Scientist: The target is a glyoxalase from Flavobacteriia, possibly just one domain of it: MENVRFRESEKTTIIPTFKKHYIMENRDEYLVALRPDIPSAKVNDTMSADEQFQNRTLRPVAKLQHDLLVEVFRNYIKKHKNVFYGLTAVKRIDYIENAVNRDQKFRNSLKGIIMGMFTITEYLFYISNSSALNKRMMNIVRERLISSIQVFERPTIDL

The starting design is an 83-residue minibinder: MEELREFLKSSLKKDIQKAIDYAKENGVDPDYIEVSSFLENMVDLQKEKGISLLEAYEIAAKDDDYSEEIKKLIKEVLKEVLG

In silico complex, binder last:
């Protein structure tokens, strides 16, 4: 019988300092595990660090968050008096570009949606080069909203 | 810019929320988009801190993400309307 095993020491869960870091790594491991594969988002050593971060982190996180981004933009349209629905297709694209580029409250909310899914290491890398990476992030989000433009139709009233 | 200035002067004199709503109705124009965002931030600050609209302006204007041109325009209009 193995009752003399180190029930506590073997649990290995009893290293307090390591336990704290393990908890952070658990969150980060789950966040990475949630991310979809993107075959076209290759990462290799010839890419700049910013390109590697874009393809390793920004594109997978943006894809993970896609359905939320769609709902966030639907709410944005509603809060802006539904003007979007009266626009031609070309002007809808302009609207999305202007909202993402010029509405600072909206930009900040979009940044939070993406950054909230970063690991701690990814966040620390992001803030070390945030101007360039923010531009890449916002371009990716803008492209996702524009590519999904067909889903932004005036809500149907069932009654 | 002069069209936006006259719009702001008329709207802010009446009601800041009305100014925000009108700017959103012109949300294709990027200057109106930025104005509505700035004014909303001012209103949020005023409610959160219980401060005057001018005090809210000064805090909001510290945000470097807003263009200096829009900050200047809003400041000039606020001074004219409240003075």
């Amino acid at each position: 019988m193995e009752n003399v095993r180190f029930r506590e020491s073997e649990k290995t869960t009893i290293i307090p300092t390591f336990k704290k870091h393990y908890i952070m790594e658990n969150r980060d491991e789950y966040l990475v595990a949630l991310r979809p594969d993107i075959p076209s988002a290759k990462v290799n050593d010839t890419m700049s660090a910013d390109e590697q971060f874009q393809n390793r982190t920004l594109r997978p996180v943006a894809k993970l968050q896609h359905d939320l981004l769609v709902e966030v933009f639907r709410n944005y349209i509603k809060k802006h008096k539904n003007v979007f629905y009266g626009l031609t297709a070309v002007k809808r694209i302009d609207y999305i570009e202007n909202a993402v580029n010029r509405d600072q409250k909206f930009r900040n909310s979009l940044k939070g949606i993406i950054m909230g899914m970063f690991t701690i290491t990814e966040y620390l890398f992001y803030i070390s080069n945030s101007s360039a990476l923010n531009k890449r992030m916002m371009n990716i989000v803008r492209e996702r909203l524009i590519s999904s433009i067909q889903v932004f139709e005036r809500p149907t009233i069932d009654l | 810019m002069e069209e936006l200035r006259e719009f702001l002067k008329s709207s802010l004199k009446k009601d800041i929320q009305k100014a925000i709503d009108y700017a959103k109705e012109n949300g294709v124009d990027p200057d109106y988009i930025e104005v509505s965002s700035f004014l909303e931030n001012m209103v949020d600050l005023q409610k959160e801190k219980g401060i005057s609209l001018l005090e809210a302006y000064e805090i909001a204007a510290k945000d470097d993400d807003y263009s200096e041109e829009i900050k200047k325009l809003i400041k000039e209009v606020l001074k004219e309307v409240l003075g």

Where do they meet?

Colleague: The target offers Tyr76, Lys79, His80, Val83, Tyr95, Asn98, Ala99, Arg102, Gln104 and Lys105 in helices, and Lys81, Leu87 and Asp103 in loops. The binder faces this largely polar, basic patch with its second and third helices and nearby loops. All structures and binding effects here are computed, not measured.

Scientist: Is predicted binding stronger or weaker with S37W?

Colleague: Much weaker. Ser37, in the binder's third helix, nestles against target Asp103 and hydrogen-bonds to it and to the backbone of Gln104 and Lys105. Tryptophan has no hydroxyl and is probably too bulky here. The variant has no reliable docking position.

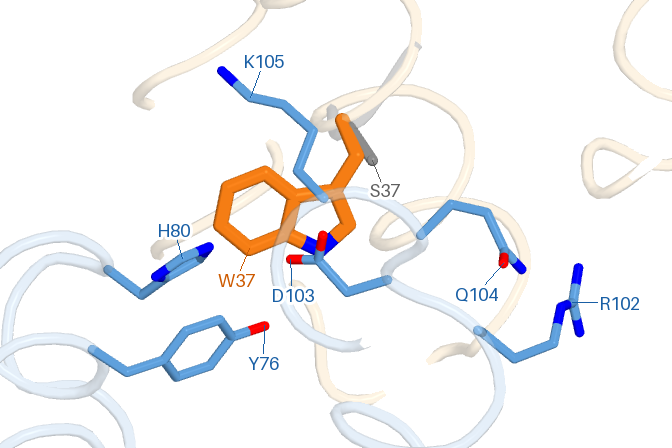
S37W is overlaid on the earlier pose near target Asp103, Gln104 and Lys105, with the old side chain gray, the new one orange and target residues blue. The close-ups each come from a single predicted structure, whose polar contacts are dashed; the discussion ignores those that don't recur across predictions.

Scientist: What happens to modelled binding if we go with D65H?

Colleague: It gets far weaker. The binder's loop residue Asp65 rests against target Gln104 and hydrogen-bonds to it through its own backbone. Histidine could in principle keep that bond, yet docking becomes uncertain, so the lost charge or the ring's shape may be responsible.

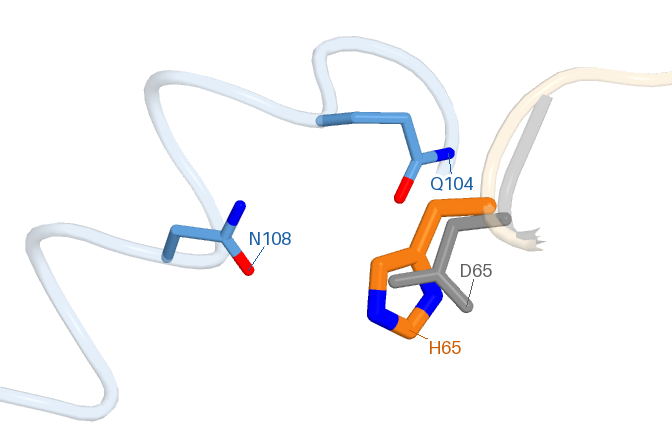
D65H is overlaid on the earlier pose beside target Gln104 and Asn108.

Scientist: Can E25W+G27Y+E34Q+D65N be regarded as beneficial for predicted engagement?

Colleague: No, it is strongly detrimental, leaving no dependable pose. Originally, binder Glu25 lies against target Lys81, Gly27 grazes Tyr95, Glu34 forms a salt bridge with Arg102, and Asp65 meets Gln104. Removing three acids opposite a basic surface plausibly hurts, but no single substitution can be blamed.

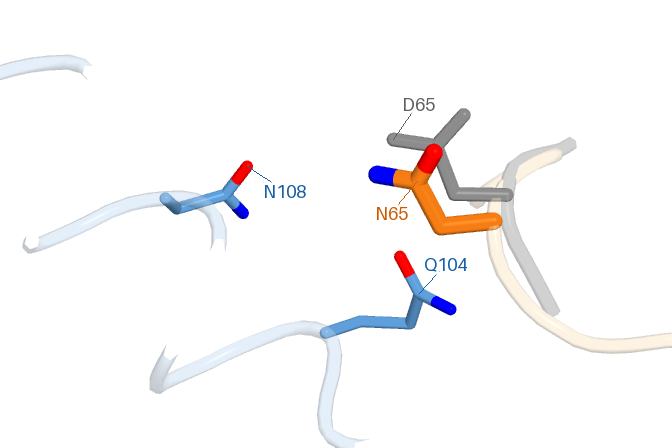
D65N is overlaid on the earlier pose near target Gln104 and Asn108.

Scientist: Is computed binding preserved, improved or reduced following D31K+N41M+D44E+Y66N?

Colleague: Greatly reduced, with no clear bound arrangement. Binder Asp31 and Asp44 form salt bridges with target Arg102 and Lys105 respectively, Asn41 brushes Lys105, and Tyr66 leans on Gln104. A lysine facing arginine could turn attraction into repulsion, though the other substitutions may contribute.

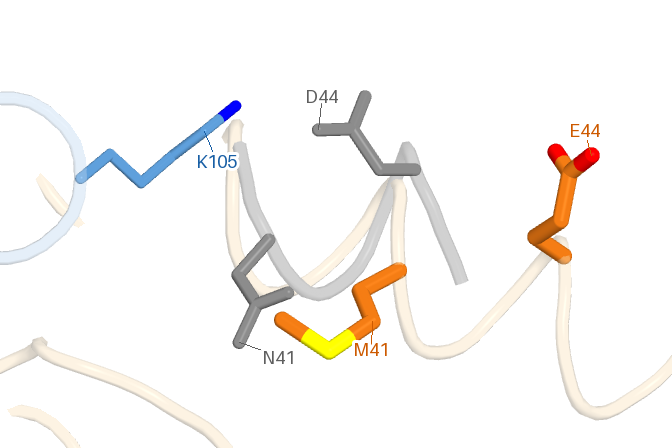
N41M and D44E are overlaid on the earlier pose beside target Lys105.

Scientist: Would K24E+E25A+E34I+S37G be expected to compromise the binder's hold?

Colleague: Yes, severely. Binder Lys24 and Glu25 lie against target His80 and Lys81. The new Ile34 cannot form a salt bridge with Arg102, and Gly37 has no hydroxyl to offer Asp103. These changes together leave the pose unresolved, and their effects cannot be separated.

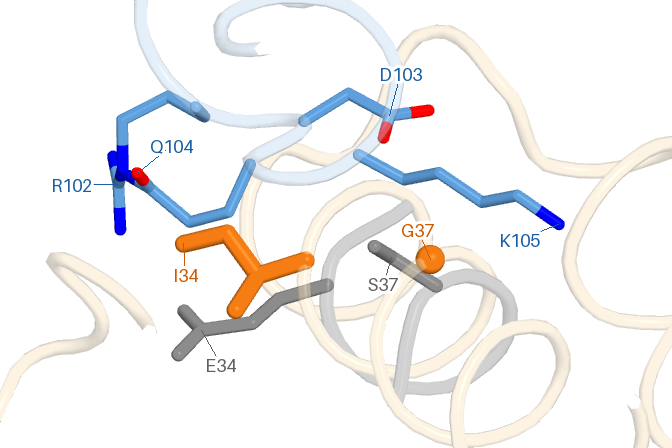
S37G and E34I are shown with target Arg102, Asp103, Gln104 and Lys105.

Scientist: Quick check on the prediction for E40L: gain, loss or wash?

Colleague: Loss. Glu40, in the binder's third helix, sits against target Lys105. Leucine offers a similar bulk but no convincing pose. Glutamate's charge may help near that lysine even without a salt bridge.

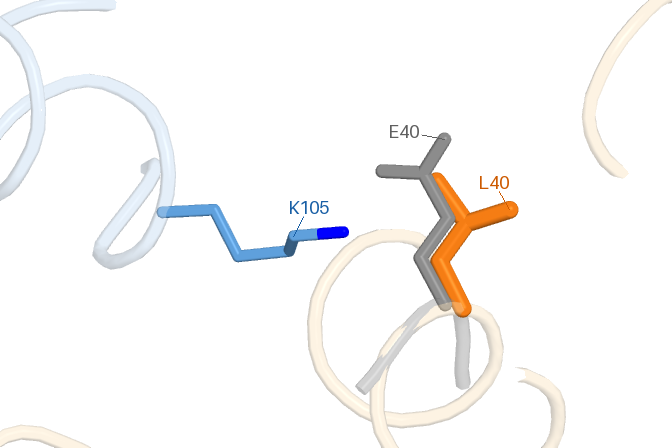
E40L is overlaid on the earlier pose next to target Lys105.

Scientist: Pick the word for the S37Q variant's modelled binding: stronger or weaker?

Colleague: Weaker, by a wide margin, and its placement is uncertain. Glutamine can form hydrogen bonds, but its polar end probably overshoots the target's Asp103 and adjacent backbone, which serine reaches at close range. Polarity alone seems insufficient.

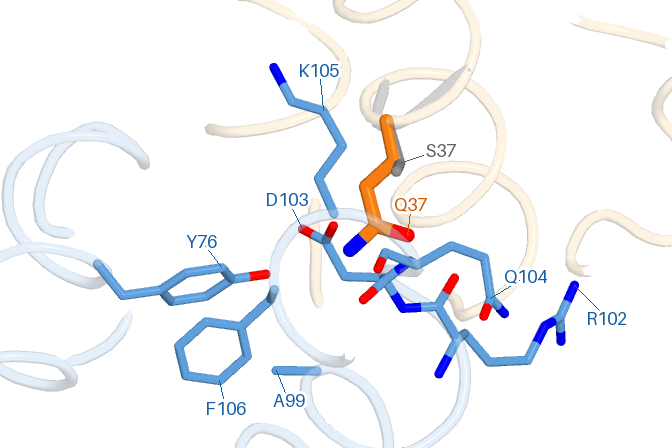
S37Q is overlaid on the earlier pose among target residues including Asp103, Gln104 and Lys105.

Scientist: What happens in the predictions with E25I+S37N+E40Q+D44W?

Colleague: Binding weakens sharply, and no trustworthy complex emerges. The binder loses the acid beside target Lys81, both acids beside Lys105, and the serine at Asp103. Any of these losses could matter.

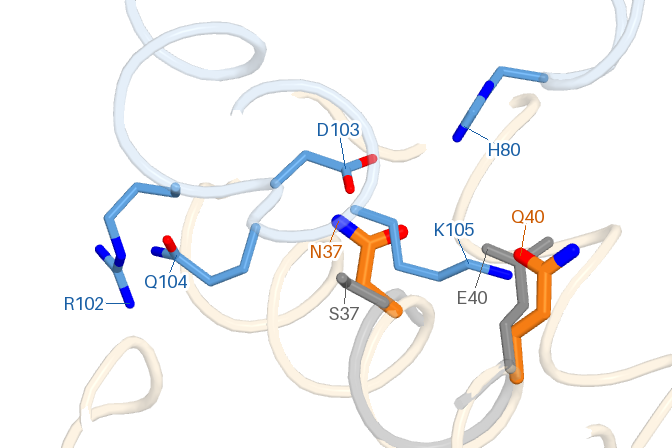
S37N and E40Q are overlaid on the earlier pose near target Asp103, Gln104 and Lys105.

Scientist: Can E40A be considered beneficial for computed engagement?

Colleague: No, it is very detrimental, with docking again in doubt. Alanine gives up both the charge and the reach of binder Glu40 toward target Lys105. Since leucine costs less, side-chain bulk may count alongside charge.

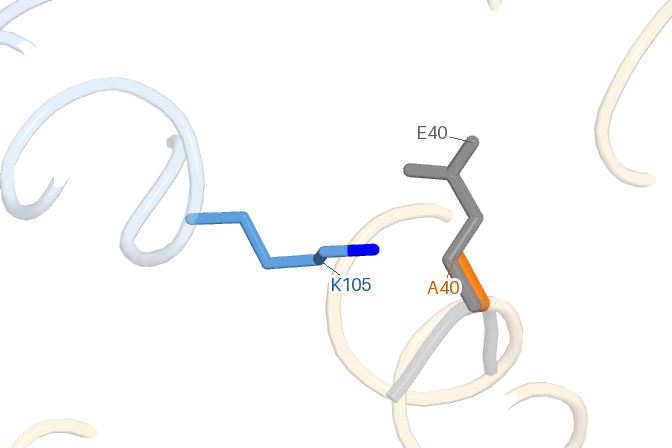
E40A is overlaid on the earlier pose beside target Lys105.

Scientist: Following K24L, is predicted binding preserved, improved or reduced?

Colleague: Reduced, and heavily. Lys24, in the binder's second helix, lies against target His80, whereas the leucine variant has no settled position. A long, flexible chain with a charged tip may suit this spot better than a branched, oily one.

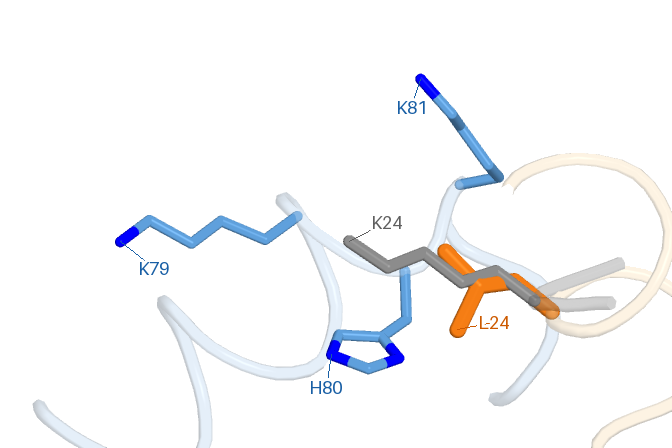
K24L is shown with target Lys79, His80 and Lys81.

Scientist: Would I16V likely compromise the modelled hold?

Colleague: Unlikely; it is predicted to tighten, so this variant becomes the current lead. Position 16, in the binder's second helix, makes no lasting target contact with either side chain, so contacts don't explain the gain. Trimming one carbon might adjust the binder's own packing.

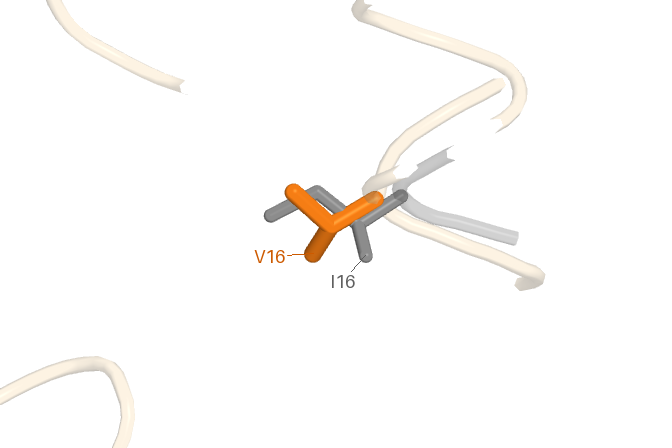
I16V is shown, with no target residue close enough to draw.

Scientist: Quick check on K14L+V28F+D65E+L82F, added to the current lead: predicted gain, loss or wash?

Colleague: Gain, and all four carry forward. Binder Glu65 keeps aspartate's charge, its contact with target Gln104 and the backbone hydrogen bond. In another binder loop, Val28 rests against target Leu87, while Phe28 only skims Leu87 and Asn98. Positions 14 and 82 have no persistent target contact before or after. Nothing here clearly explains the gain or singles out one substitution.

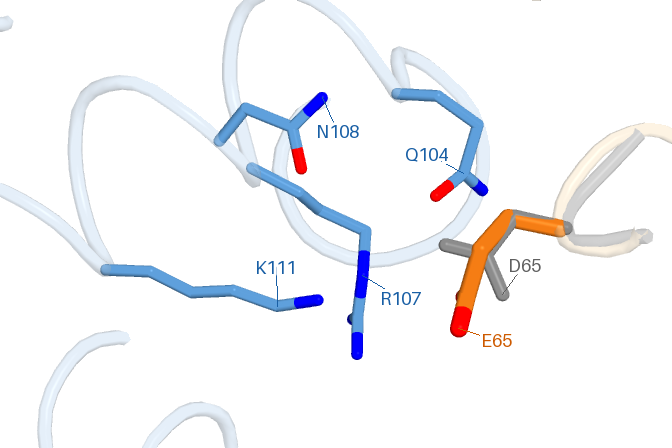
D65E is shown with target Gln104, Arg107, Asn108 and Lys111.

Scientist: With I33F, is expected binding stronger or weaker than the current lead's?

Colleague: Far weaker. Ile33, in the binder's third helix, fits against target Asn98, Arg102 and Asp103. Phenylalanine is also hydrophobic, but its broad, rigid ring probably crowds that space, and the variant cannot be placed reliably.

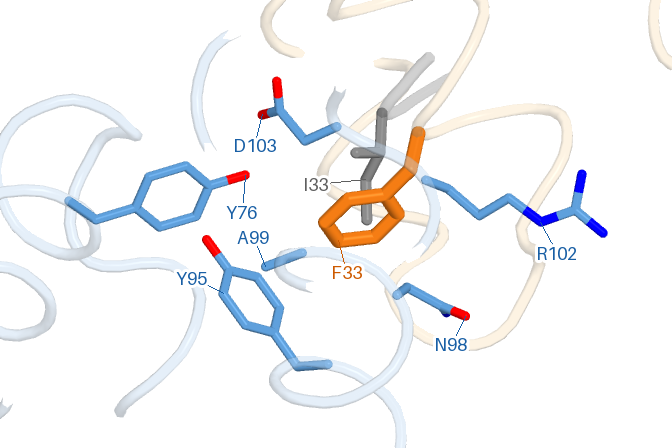
I33F is shown among target residues including Asn98, Arg102 and Asp103.

Scientist: What happens to computed binding if we go with E25S+P30N+S37M+E65A?

Colleague: It drops steeply, leaving the pose undetermined. In the current lead, Glu25 meets target Lys81, Pro30 sits against Asn98 and Arg102, and Glu65 meets Gln104. Methionine also cannot reproduce the hydrogen bonds of binder Ser37, making it a plausible but unproven culprit.

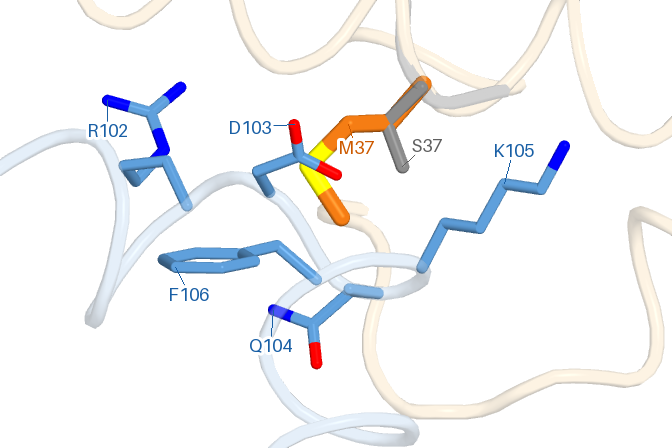
S37M is overlaid on the earlier pose near target Asp103, Gln104 and Lys105.

Scientist: Can Y66F be regarded as beneficial for predicted engagement?

Colleague: No, it is highly detrimental. The binder's loop residue Tyr66 leans against target Gln104. Phenylalanine keeps the ring, yet docking becomes unreliable. The hydroxyl appears to matter, but it shows no hydrogen bond to the target, so the contacts leave the reason open.

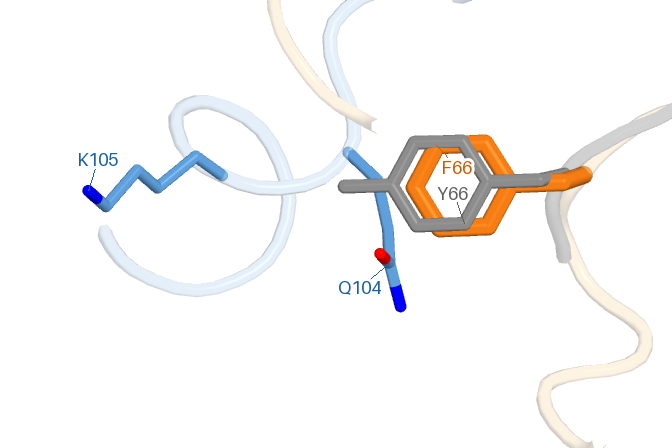
Y66F is shown beside target Gln104 and Lys105.

Scientist: Is modelled binding preserved, improved or reduced following N26R?

Colleague: Improved, making this the current lead. Neither asparagine nor arginine at this position in the binder's second helix keeps a steady contact with the target. Arginine generally suits helices better, so an indirect effect on the fold is possible.

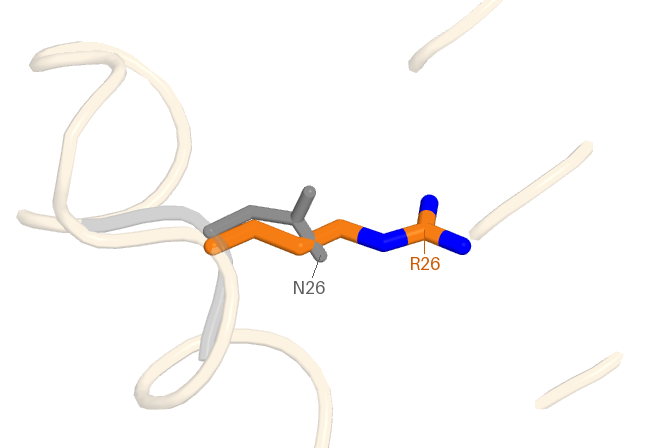
N26R is shown, with no target residue near enough to draw.

Scientist: Which design comes out best overall?

Colleague: The one carrying K14L+I16V+N26R+V28F+D65E+L82F. It is predicted to bind far better than the start, with a confidently modelled interface: MEELREFLKSSLKLDVQKAIDYAKERGFDPDYIEVSSFLENMVDLQKEKGISLLEAYEIAAKDDEYSEEIKKLIKEVLKEVFG

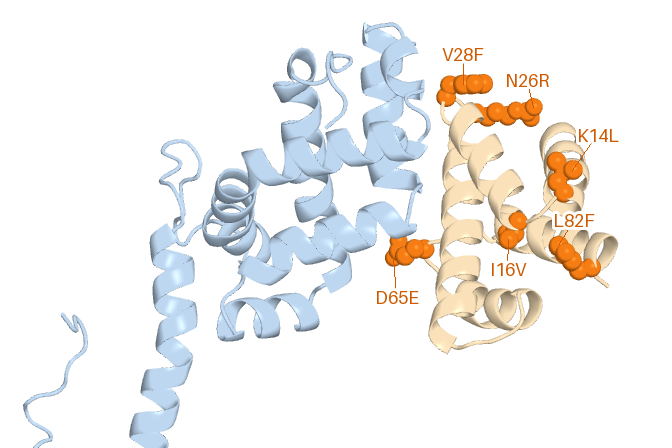
The whole final complex shows the target in pale blue, the binder in pale orange and side chains that differ from the start as orange spheres.

Scientist: So what does this target want from a binder?

Colleague: The predictions favor a small hydroxyl side chain, Ser37, bonding to target Asp103 and the neighboring backbone, with a compact hydrophobic Ile33 nearby. They favor keeping Lys24 against target His80, and Glu40 against Lys105. At target Gln104, they favor binder Tyr66 and an acid at position 65.

The best design also retains Pro30 against target Asn98 and Arg102, and acids facing the target's positive charges: Asp21 and Glu25 at Lys81, Asp31 and Glu34 at Arg102, and Asp44 at Lys105. None of these is tested alone, so their individual importance is less certain.

The predictions argue against enlarging binder positions 33 or 37, stripping acids from the interface, or removing Tyr66's hydroxyl. The gains all keep this polar network intact and mostly involve substitutions outside the direct contacts.